Client: A cysteine sits beside a phenylalanine at the end of a helix in my target, a PIN domain-containing protein from Sphingomonadales. What does that site want from a binder?

The target is: MIDAQFDSDILIDALNGVEAARGEIRRAGRKSISRVSWTEVMSAADPASVKAVEAFLGCFQVEEIGDAVARRAAALRAERKGLTLADAFVLATAQISGRILVTRNIKVFPASMPGIRVPYTL

The starting 69-residue minibinder is: QYRFSSRGIRLALELAYDYLEERRRRRRRRRYDSDDDDYDADESYEVYDRFYRRTRRLMREFRRRRRRR

Folding the sequences together gives this model.
């Protein structure tokens, strides 16, 4: 079991019933998401489902953007042109918390990158 | 916006419920077996217990909506 941070695409897949996403979430030890990913998933939910989506997200430890995360995100943006602020916060959150980032966003987070897990493709 | 299916929501909530149930057992055992007075641990238990009860209500609510009242 490993402690993991889940990106929004994995969370949305789970809400769509994708078994691979549910399997990844199930096998993780402590489970976390960044506040950025929380916001992305909540904003994607239709009004009829938003309460259930929030309930699902409530089982994760939500990592806030504090001073350490913000400083790390700034450094990441300075190193990588084109890294969006949102992606910088997501990566910085995982790095500061010492967790593997589980994601399908290979354009930004290739599987070869340290601390990244790309568990499946759709 | 996504219009998540009743099945997808049910499966996601079941996953959350199973995890929170496991965490409740671990936190209860730790508190019993150790002299841990951590206030954050007590607050965390109450948050997860409230979420567990809310999750069960939401499943009932979604079933009613899908069947029309």
């Amino acid at each position: 079991m490993i402690d993991a941070q889940f990106d929004s695409d994995i969370l949305i897949d789970a809400l769509n019933g994708v078994e691979a996403a549910r399997g990844e979430i199930r096998r993780a030890g402590r489970k976390s998401i960044s506040r950025v990913s929380w916001t992305e998933v909540m904003s994607a939910a239709d009004p009829a489902s938003v309460k259930a989506v929030e309930a699902f997200l409530g089982c994760f430890q939500v990592e806030e953007i504090g001073d350490a995360v913000a400083r790390r995100a700034a450094a990441l943006r300075a190193e990588r042109k084109g890294l969006t602020l949102a992606d910088a916060f997501v990566l910085a959150t995982a790095q500061i918390s010492g967790r593997i980032l589980v994601t399908r966003n290979i354009k930004v987070f290739p599987a070869s990158m340290p601390g990244i897990r790309v568990p499946y493709t759709l | 916006q996504y219009r998540f299916s009743s099945r997808g929501i049910r499966l996601a909530l079941e996953l959350a419920y199973d995890y929170l149930e496991e965490r409740r057992r671990r936190r209860r055992r730790r508190r019993y077996d150790s002299d841990d007075d951590d206030y954050d641990a007590d607050e965390s238990y109450e948050v997860y217990d409230r979420f567990y009860r809310r999750t069960r209500r939401l499943m009932r609510e979604f079933r009613r909506r899908r069947r029309r009242r």

Consultant: Every structure and outcome here is computed and would need confirming by experiment. Each step changes binder residues in the current lead, initially your starting design.

Client: The first step changes phenylalanine 4 to tyrosine and leucine 15 to tryptophan. Phe4, in the opening loop, touches target Leu15, Asn16, Ala45 and Val53; binder Leu15, in the first helix, touches target Arg22, Ile25 and Arg26. Does this compromise predicted binding?

Consultant: Yes, it does. Tyr4 hydrogen-bonds to the target's Val41 backbone and Trp15 reaches target Phe56 and Cys59, while binder Tyr2 loses its backbone hydrogen bonds. These mixed contacts don't explain the decline.

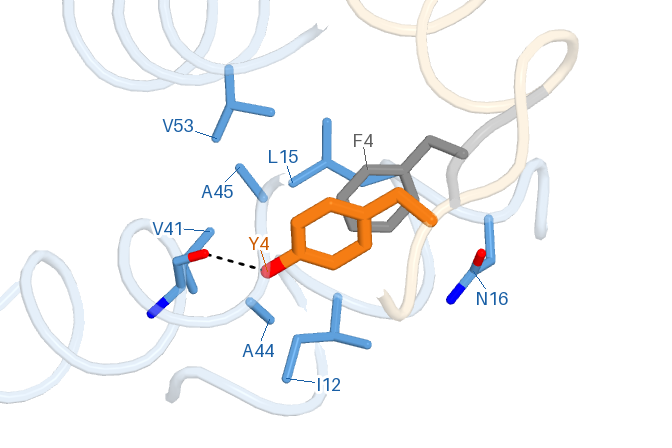
Phenylalanine 4 to tyrosine near target Val41 and Val53, with the old side chain gray, the new one orange and target residues blue. Dashes in these pictures mark polar contacts in a single prediction; the text counts only contacts that most of the models share.

Client: Tyr2 rests against target Ile12 and Ala44. Do tyrosine 2 to phenylalanine and phenylalanine 4 to isoleucine make a better or a worse binder?

Consultant: A far worse one, as modelled, with no reliable placement on the target. Neither change can be singled out.

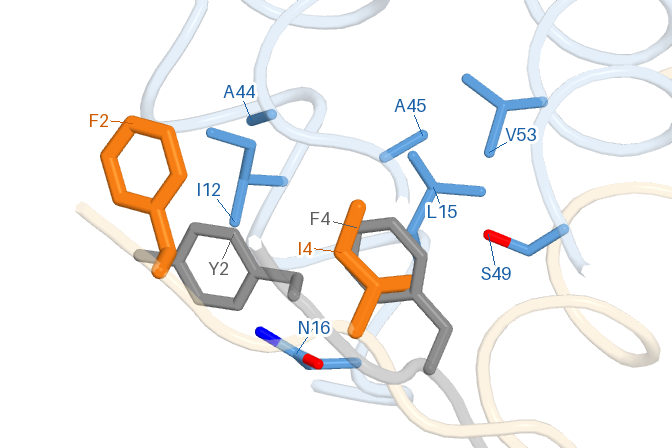
Tyrosine 2 to phenylalanine and phenylalanine 4 to isoleucine, overlaid on the earlier pose near target Ile12 and Ala44.

Client: Gln1 touches target Ala44 and hydrogen-bonds to the Ala45 backbone. What happens to affinity with glutamine 1 to methionine and phenylalanine 4 to leucine?

Consultant: Predicted affinity falls sharply. Met1 lacks that bond and Leu4 touches only target Leu15, suggesting a loosened loop.

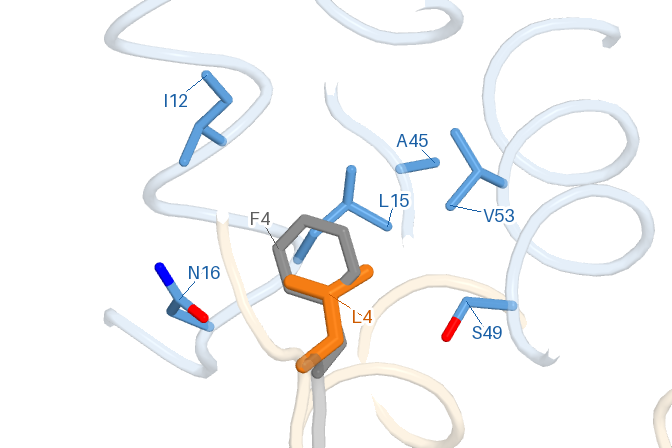
Phenylalanine 4 to leucine near target Leu15, Ala45 and Val53.

Client: Leu20 lies against target Cys59. Is binding lower or higher after leucine 15 to glutamine and leucine 20 to valine?

Consultant: Much lower, by prediction. Gln15 bonds to the target's Arg22 backbone but leaves Ile25 and Arg26, and Val20 only grazes target Cys59. Lost nonpolar contact is a likely cause.

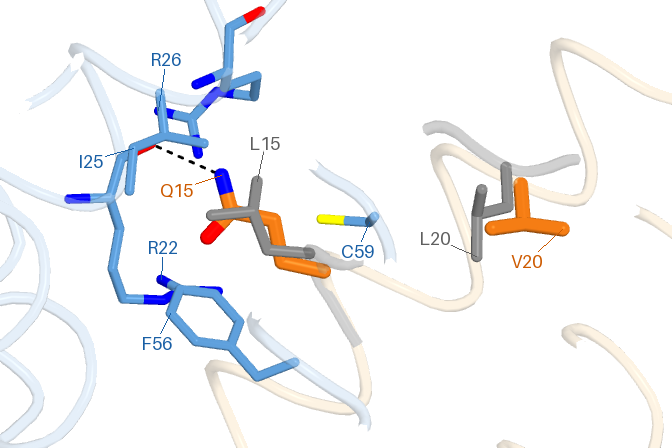
Leucine 15 to glutamine and leucine 20 to valine near target Arg22 and Cys59.

Client: Ala12 meets target Leu15 and Phe56; Ala16 meets target Phe56 and Cys59. Would alanine 12 to phenylalanine and alanine 16 to leucine make the binder better?

Consultant: Probably not; it looks far worse, with no dependable predicted complex. This helix face may lack room for bulk.

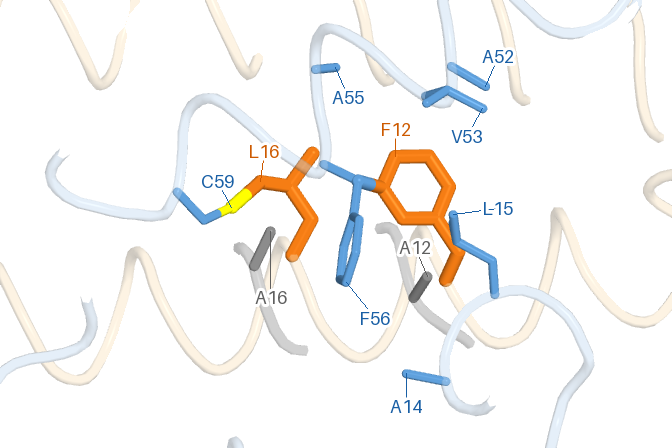
Alanine 12 to phenylalanine and alanine 16 to leucine near target Phe56 and Cys59.

Client: Arg7 just brushes target Gly17. Does arginine 7 to tyrosine, with alanine 16 to leucine, compromise binding?

Consultant: Yes, severely in the prediction, and the placement is again uncertain. Leu16 is common to both steps, which suggests crowding without proving it.

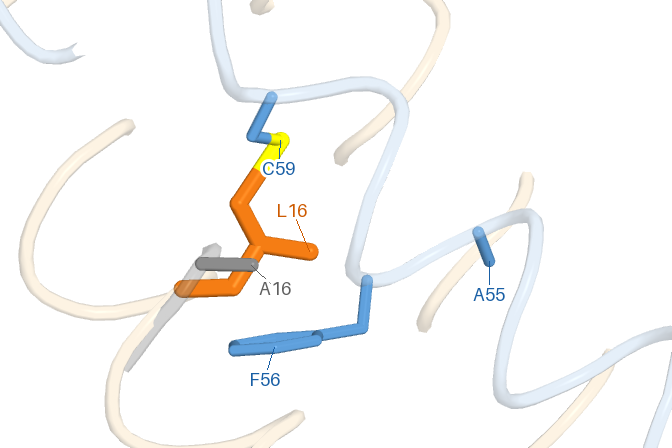
Alanine 16 to leucine near target Ala55, Phe56 and Cys59.

Client: Phe4 occupies its largely nonpolar patch, and Arg23 sits near the like-charged target Arg30. How would you assess phenylalanine 4 to lysine with arginine 23 to glutamine?

Consultant: As a worse predicted binder. Lys4 touches only target Asp46, and Gln23 makes no lasting contact. Losing the ring probably outweighs any relief from repulsion.

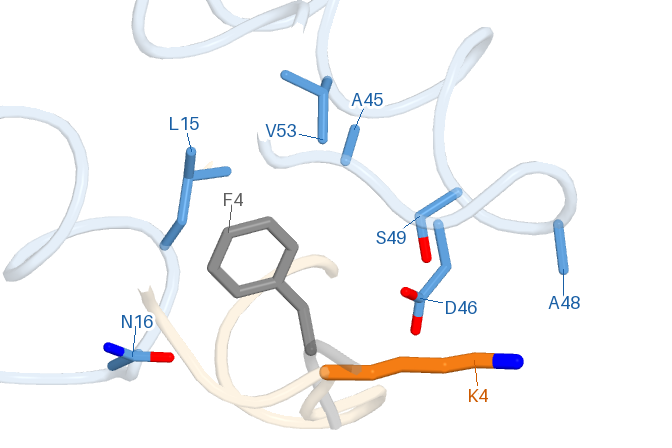
Phenylalanine 4 to lysine near target Leu15, Asp46 and Val53.

Client: Leu13 contacts target Ala55 and Phe56. What happens to affinity with leucine 13 to phenylalanine and leucine 15 to histidine?

Consultant: Computed affinity falls steeply. No trustworthy arrangement emerges, so contacts can't say why.

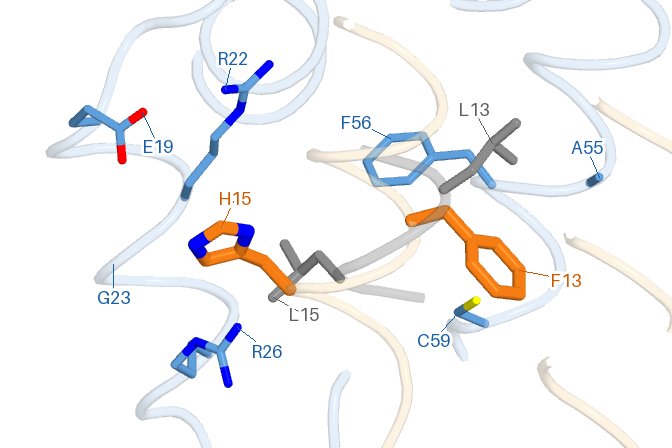
Leucine 13 to phenylalanine and leucine 15 to histidine near target Arg22 and Phe56.

Client: Arg27 has no stable contact, and Arg65 skims target Ala48. Is binding lower or higher after arginine 27 to tyrosine and arginine 65 to lysine?

Consultant: Neither; predicted binding is essentially the same. Binder Arg54 gains a salt bridge to target Glu54, but neither new residue engages steadily, so both seem peripheral. The starting design remains the current lead.

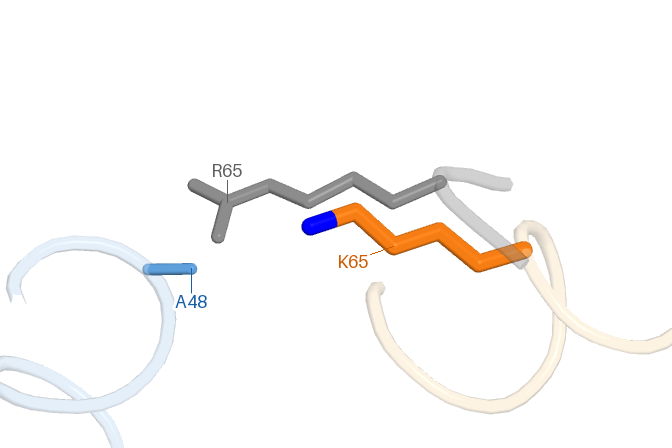
Arginine 65 to lysine near target Ala48.

Client: Binder Leu15 still meets target Arg22, Ile25 and Arg26; Phe51, in the second helix, meets target Ala55 and Gly58. Would leucine 15 to tryptophan and phenylalanine 51 to leucine help?

Consultant: Probably, yes. Predicted binding improves, and both changes enter the current lead. Trp15 spans target Ile25, Arg26, Lys31, Phe56, Cys59 and Phe60, while Leu51 keeps Phe51's partners. Binder Ser5 gains a backbone hydrogen bond to target Asn16, and binder Tyr2 loses its backbone bonds. The broad indole plausibly fills this patch better, but it was also in the unsuccessful first step, so the accompanying change matters.

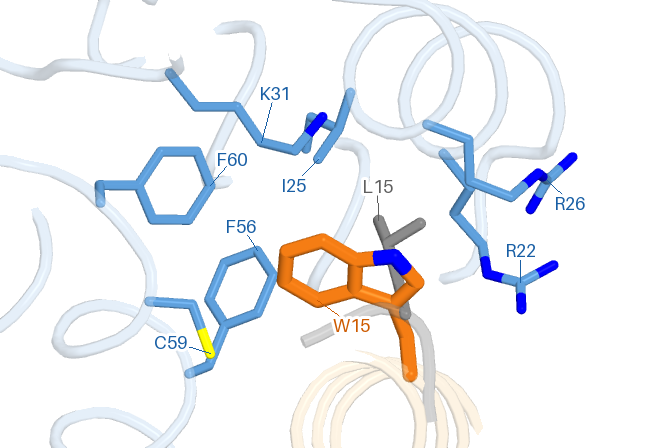
Leucine 15 to tryptophan near target Ile25, Phe56, Cys59 and Phe60.

Client: Ala12 now rests on target Phe56, and Leu58 on target Lys51. Do alanine 12 to phenylalanine and leucine 58 to phenylalanine compromise binding?

Consultant: Yes, greatly, as modelled, leaving no reliable placement. Both Phe12 variants fare badly, consistent with tight space there.

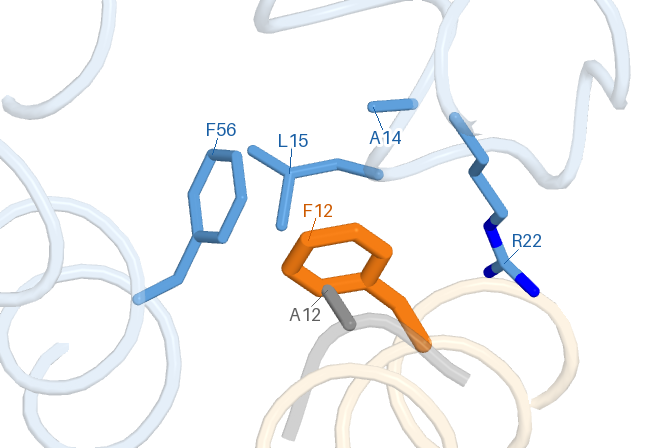
Alanine 12 to phenylalanine near target Leu15 and Phe56.

Client: Phe4 now nestles among target Ile12, Leu15, Val41, Ala44, Ala45 and Val53; Ile9 grazes target Leu15, Ser49 and Ala52. Do phenylalanine 4 to tyrosine and isoleucine 9 to alanine give a better or worse binder?

Consultant: A far worse one by prediction, with no clear docking position. Ile9 may matter more than its light contacts suggest, though its effect isn't isolated.

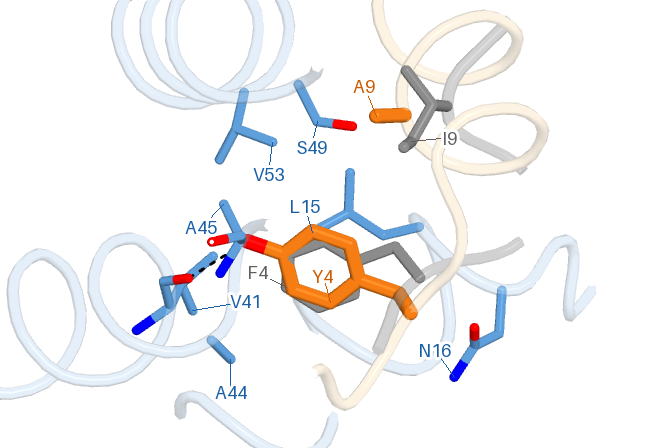
Phenylalanine 4 to tyrosine and isoleucine 9 to alanine near target Leu15, Val41 and Ser49.

Client: Ser5 bonds to target Asn16, and Leu11 leans on target Arg22. What happens to affinity with serine 5 to valine and leucine 11 to phenylalanine?

Consultant: Expected affinity drops heavily. The binder shifts: Phe11 adds target Ala14, Leu15 and Phe56, but Val5 lacks the hydrogen bond, and contacts with target Val53 and Phe60 are lost. The new packing may pull existing anchors out of place.

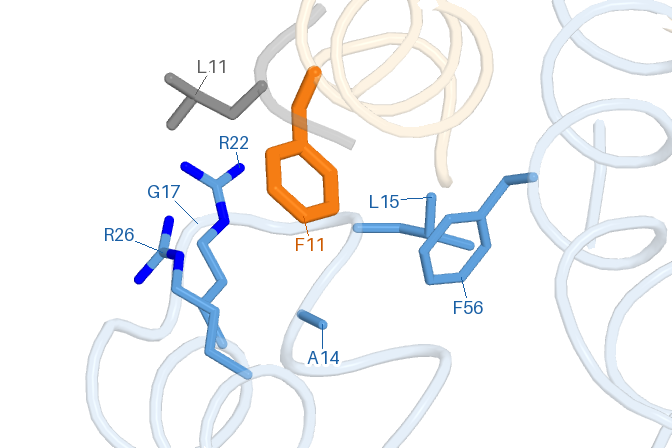
Leucine 11 to phenylalanine near target Ala14, Arg22 and Phe56.

Client: Gln1 now only brushes target Ser43 and Ala44, near Phe4's pocket. Is binding lower or higher after glutamine 1 to lysine and phenylalanine 4 to arginine?

Consultant: Far lower, as computed, with no credible complex. As with Lys4, a charge probably suits that nonpolar pocket poorly.

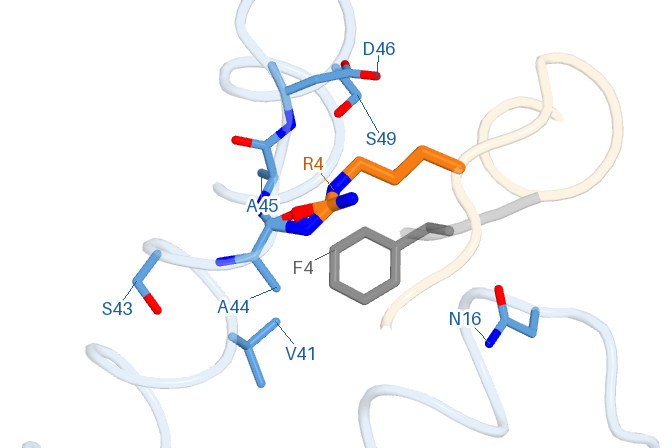
Phenylalanine 4 to arginine near target Val41, Ala44 and Asp46.

Client: Ala16 lightly touches target Phe56 and Cys59, and Leu58 still meets target Lys51. Would alanine 16 to glycine and leucine 58 to tyrosine improve things?

Consultant: Probably not; the prediction is far worse. Tyr58 meets target Ala52 instead, and Leu51 loses target Ala55. Glycine may destabilize the helix, or tyrosine may disturb the fit.

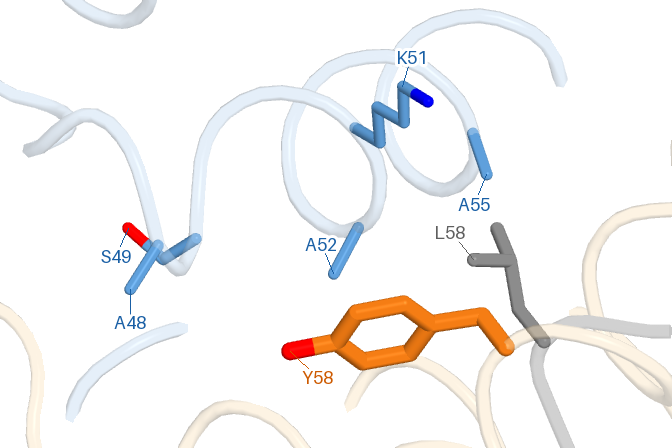
Leucine 58 to tyrosine near target Lys51 and Ala52.

Client: Do leucine 20 to aspartate and leucine 58 to glutamate, at the contacts with target Cys59 and Lys51, compromise binding?

Consultant: Yes, predicted binding suffers badly, and no firm placement remains. Nonpolar packing may count for more here than a possible charge pair with the lysine.

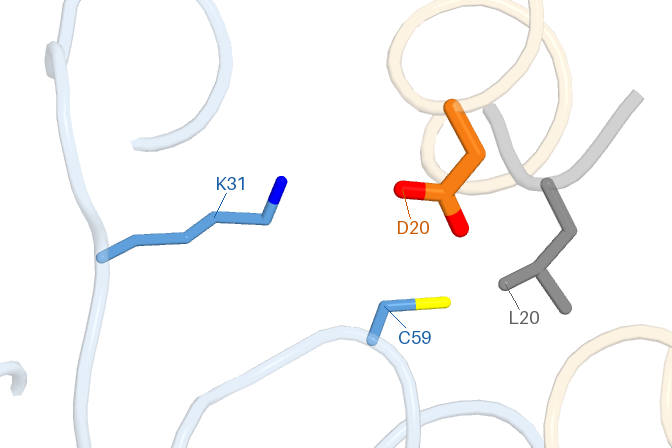
Leucine 20 to aspartate near target Lys31 and Cys59.

Client: Ile9 still skims the target, and Leu11 lies along target Arg22. Is the binder better or worse with isoleucine 9 to glutamine and leucine 11 to valine?

Consultant: Much worse, as modelled, without dependable contacts to explain it. Added polarity or valine's shorter reach could contribute.

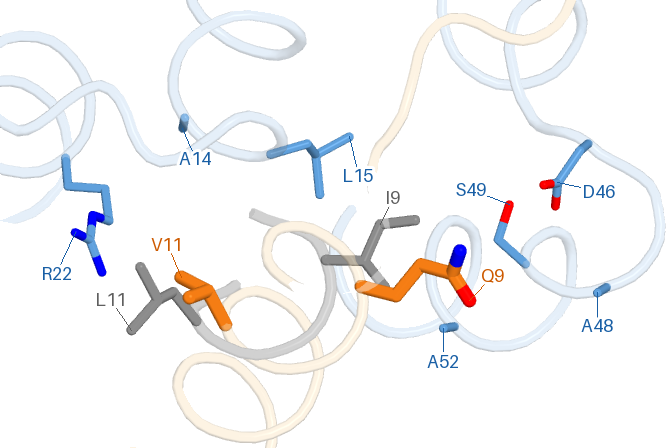
Isoleucine 9 to glutamine and leucine 11 to valine near target Leu15, Arg22 and Ala52.

Client: Phe4 remains in its pocket, while Phe62 now has no lasting contact. What happens to affinity with phenylalanine 4 to tyrosine and phenylalanine 62 to tryptophan?

Consultant: Predicted affinity rises, and both join the current lead. Tyr4 keeps the ring's contacts and adds a hydrogen bond to the target's Val41 backbone; Trp62 reaches target Ser49 and Ala52. Either could help, but Tyr4 also appeared in two unsuccessful pairs, so it guarantees nothing.

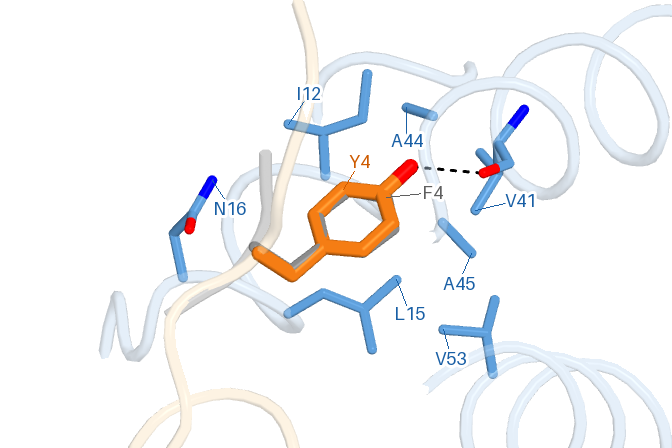
Phenylalanine 4 to tyrosine near target Ile12, Val41 and Val53.

Client: Gln1 grazes target Ala44, and Ser5 bonds to target Asn16. Is binding lower or higher after glutamine 1 to serine and serine 5 to threonine?

Consultant: Neither; it is predicted to be about the same, so the current lead stays. Both contacts persist, probably because they depend little on these side-chain differences.

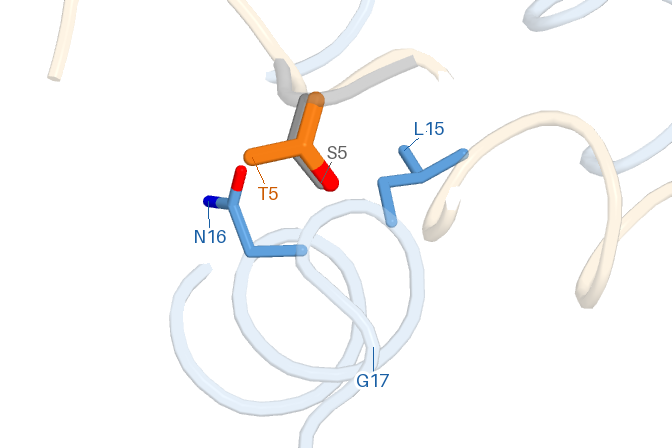
Serine 5 to threonine near target Leu15, Asn16 and Gly17.

Client: Which design comes out best overall?

Consultant: The one carrying Tyr4, Trp15, Leu51 and Trp62, predicted to bind far better than the start: QYRYSSRGIRLALEWAYDYLEERRRRRRRRRYDSDDDDYDADESYEVYDRLYRRTRRLMREWRRRRRRR

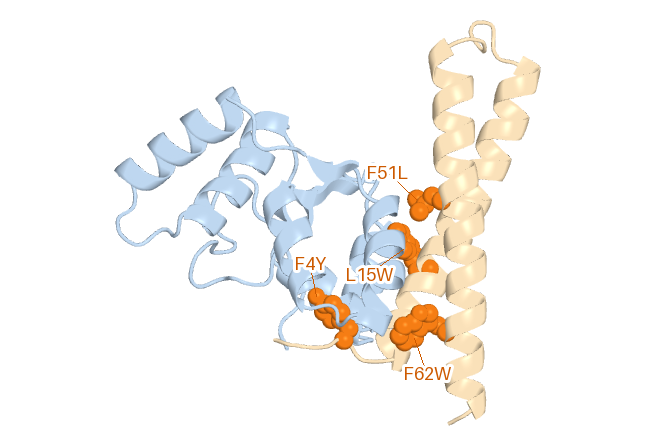
The final complex, with the target pale blue, the binder pale orange and side chains that differ from the start as orange spheres.

Client: So what does this target want?

Consultant: The predictions favor two aromatic anchors: binder Tyr4 in the nonpolar pocket, bonding to the target's Val41 backbone, and binder Trp15 against target Ile25, Phe56, Cys59 and Phe60. Around them, they favor leucines at binder positions 11, 13, 20, 51 and 58, isoleucine at 9, tryptophan at 62, small alanines at 12 and 16, and serine or threonine at 5. Binder Tyr19 also covers target Lys31 and Cys59, and binder Arg3 forms a salt bridge with target Asp46.

They disfavor charged or nonaromatic residues at binder position 4, smaller polar ones at 15, bulk at 12 and 16, and acids at 20 and 58. Every change came paired with another, so each preference remains an inference.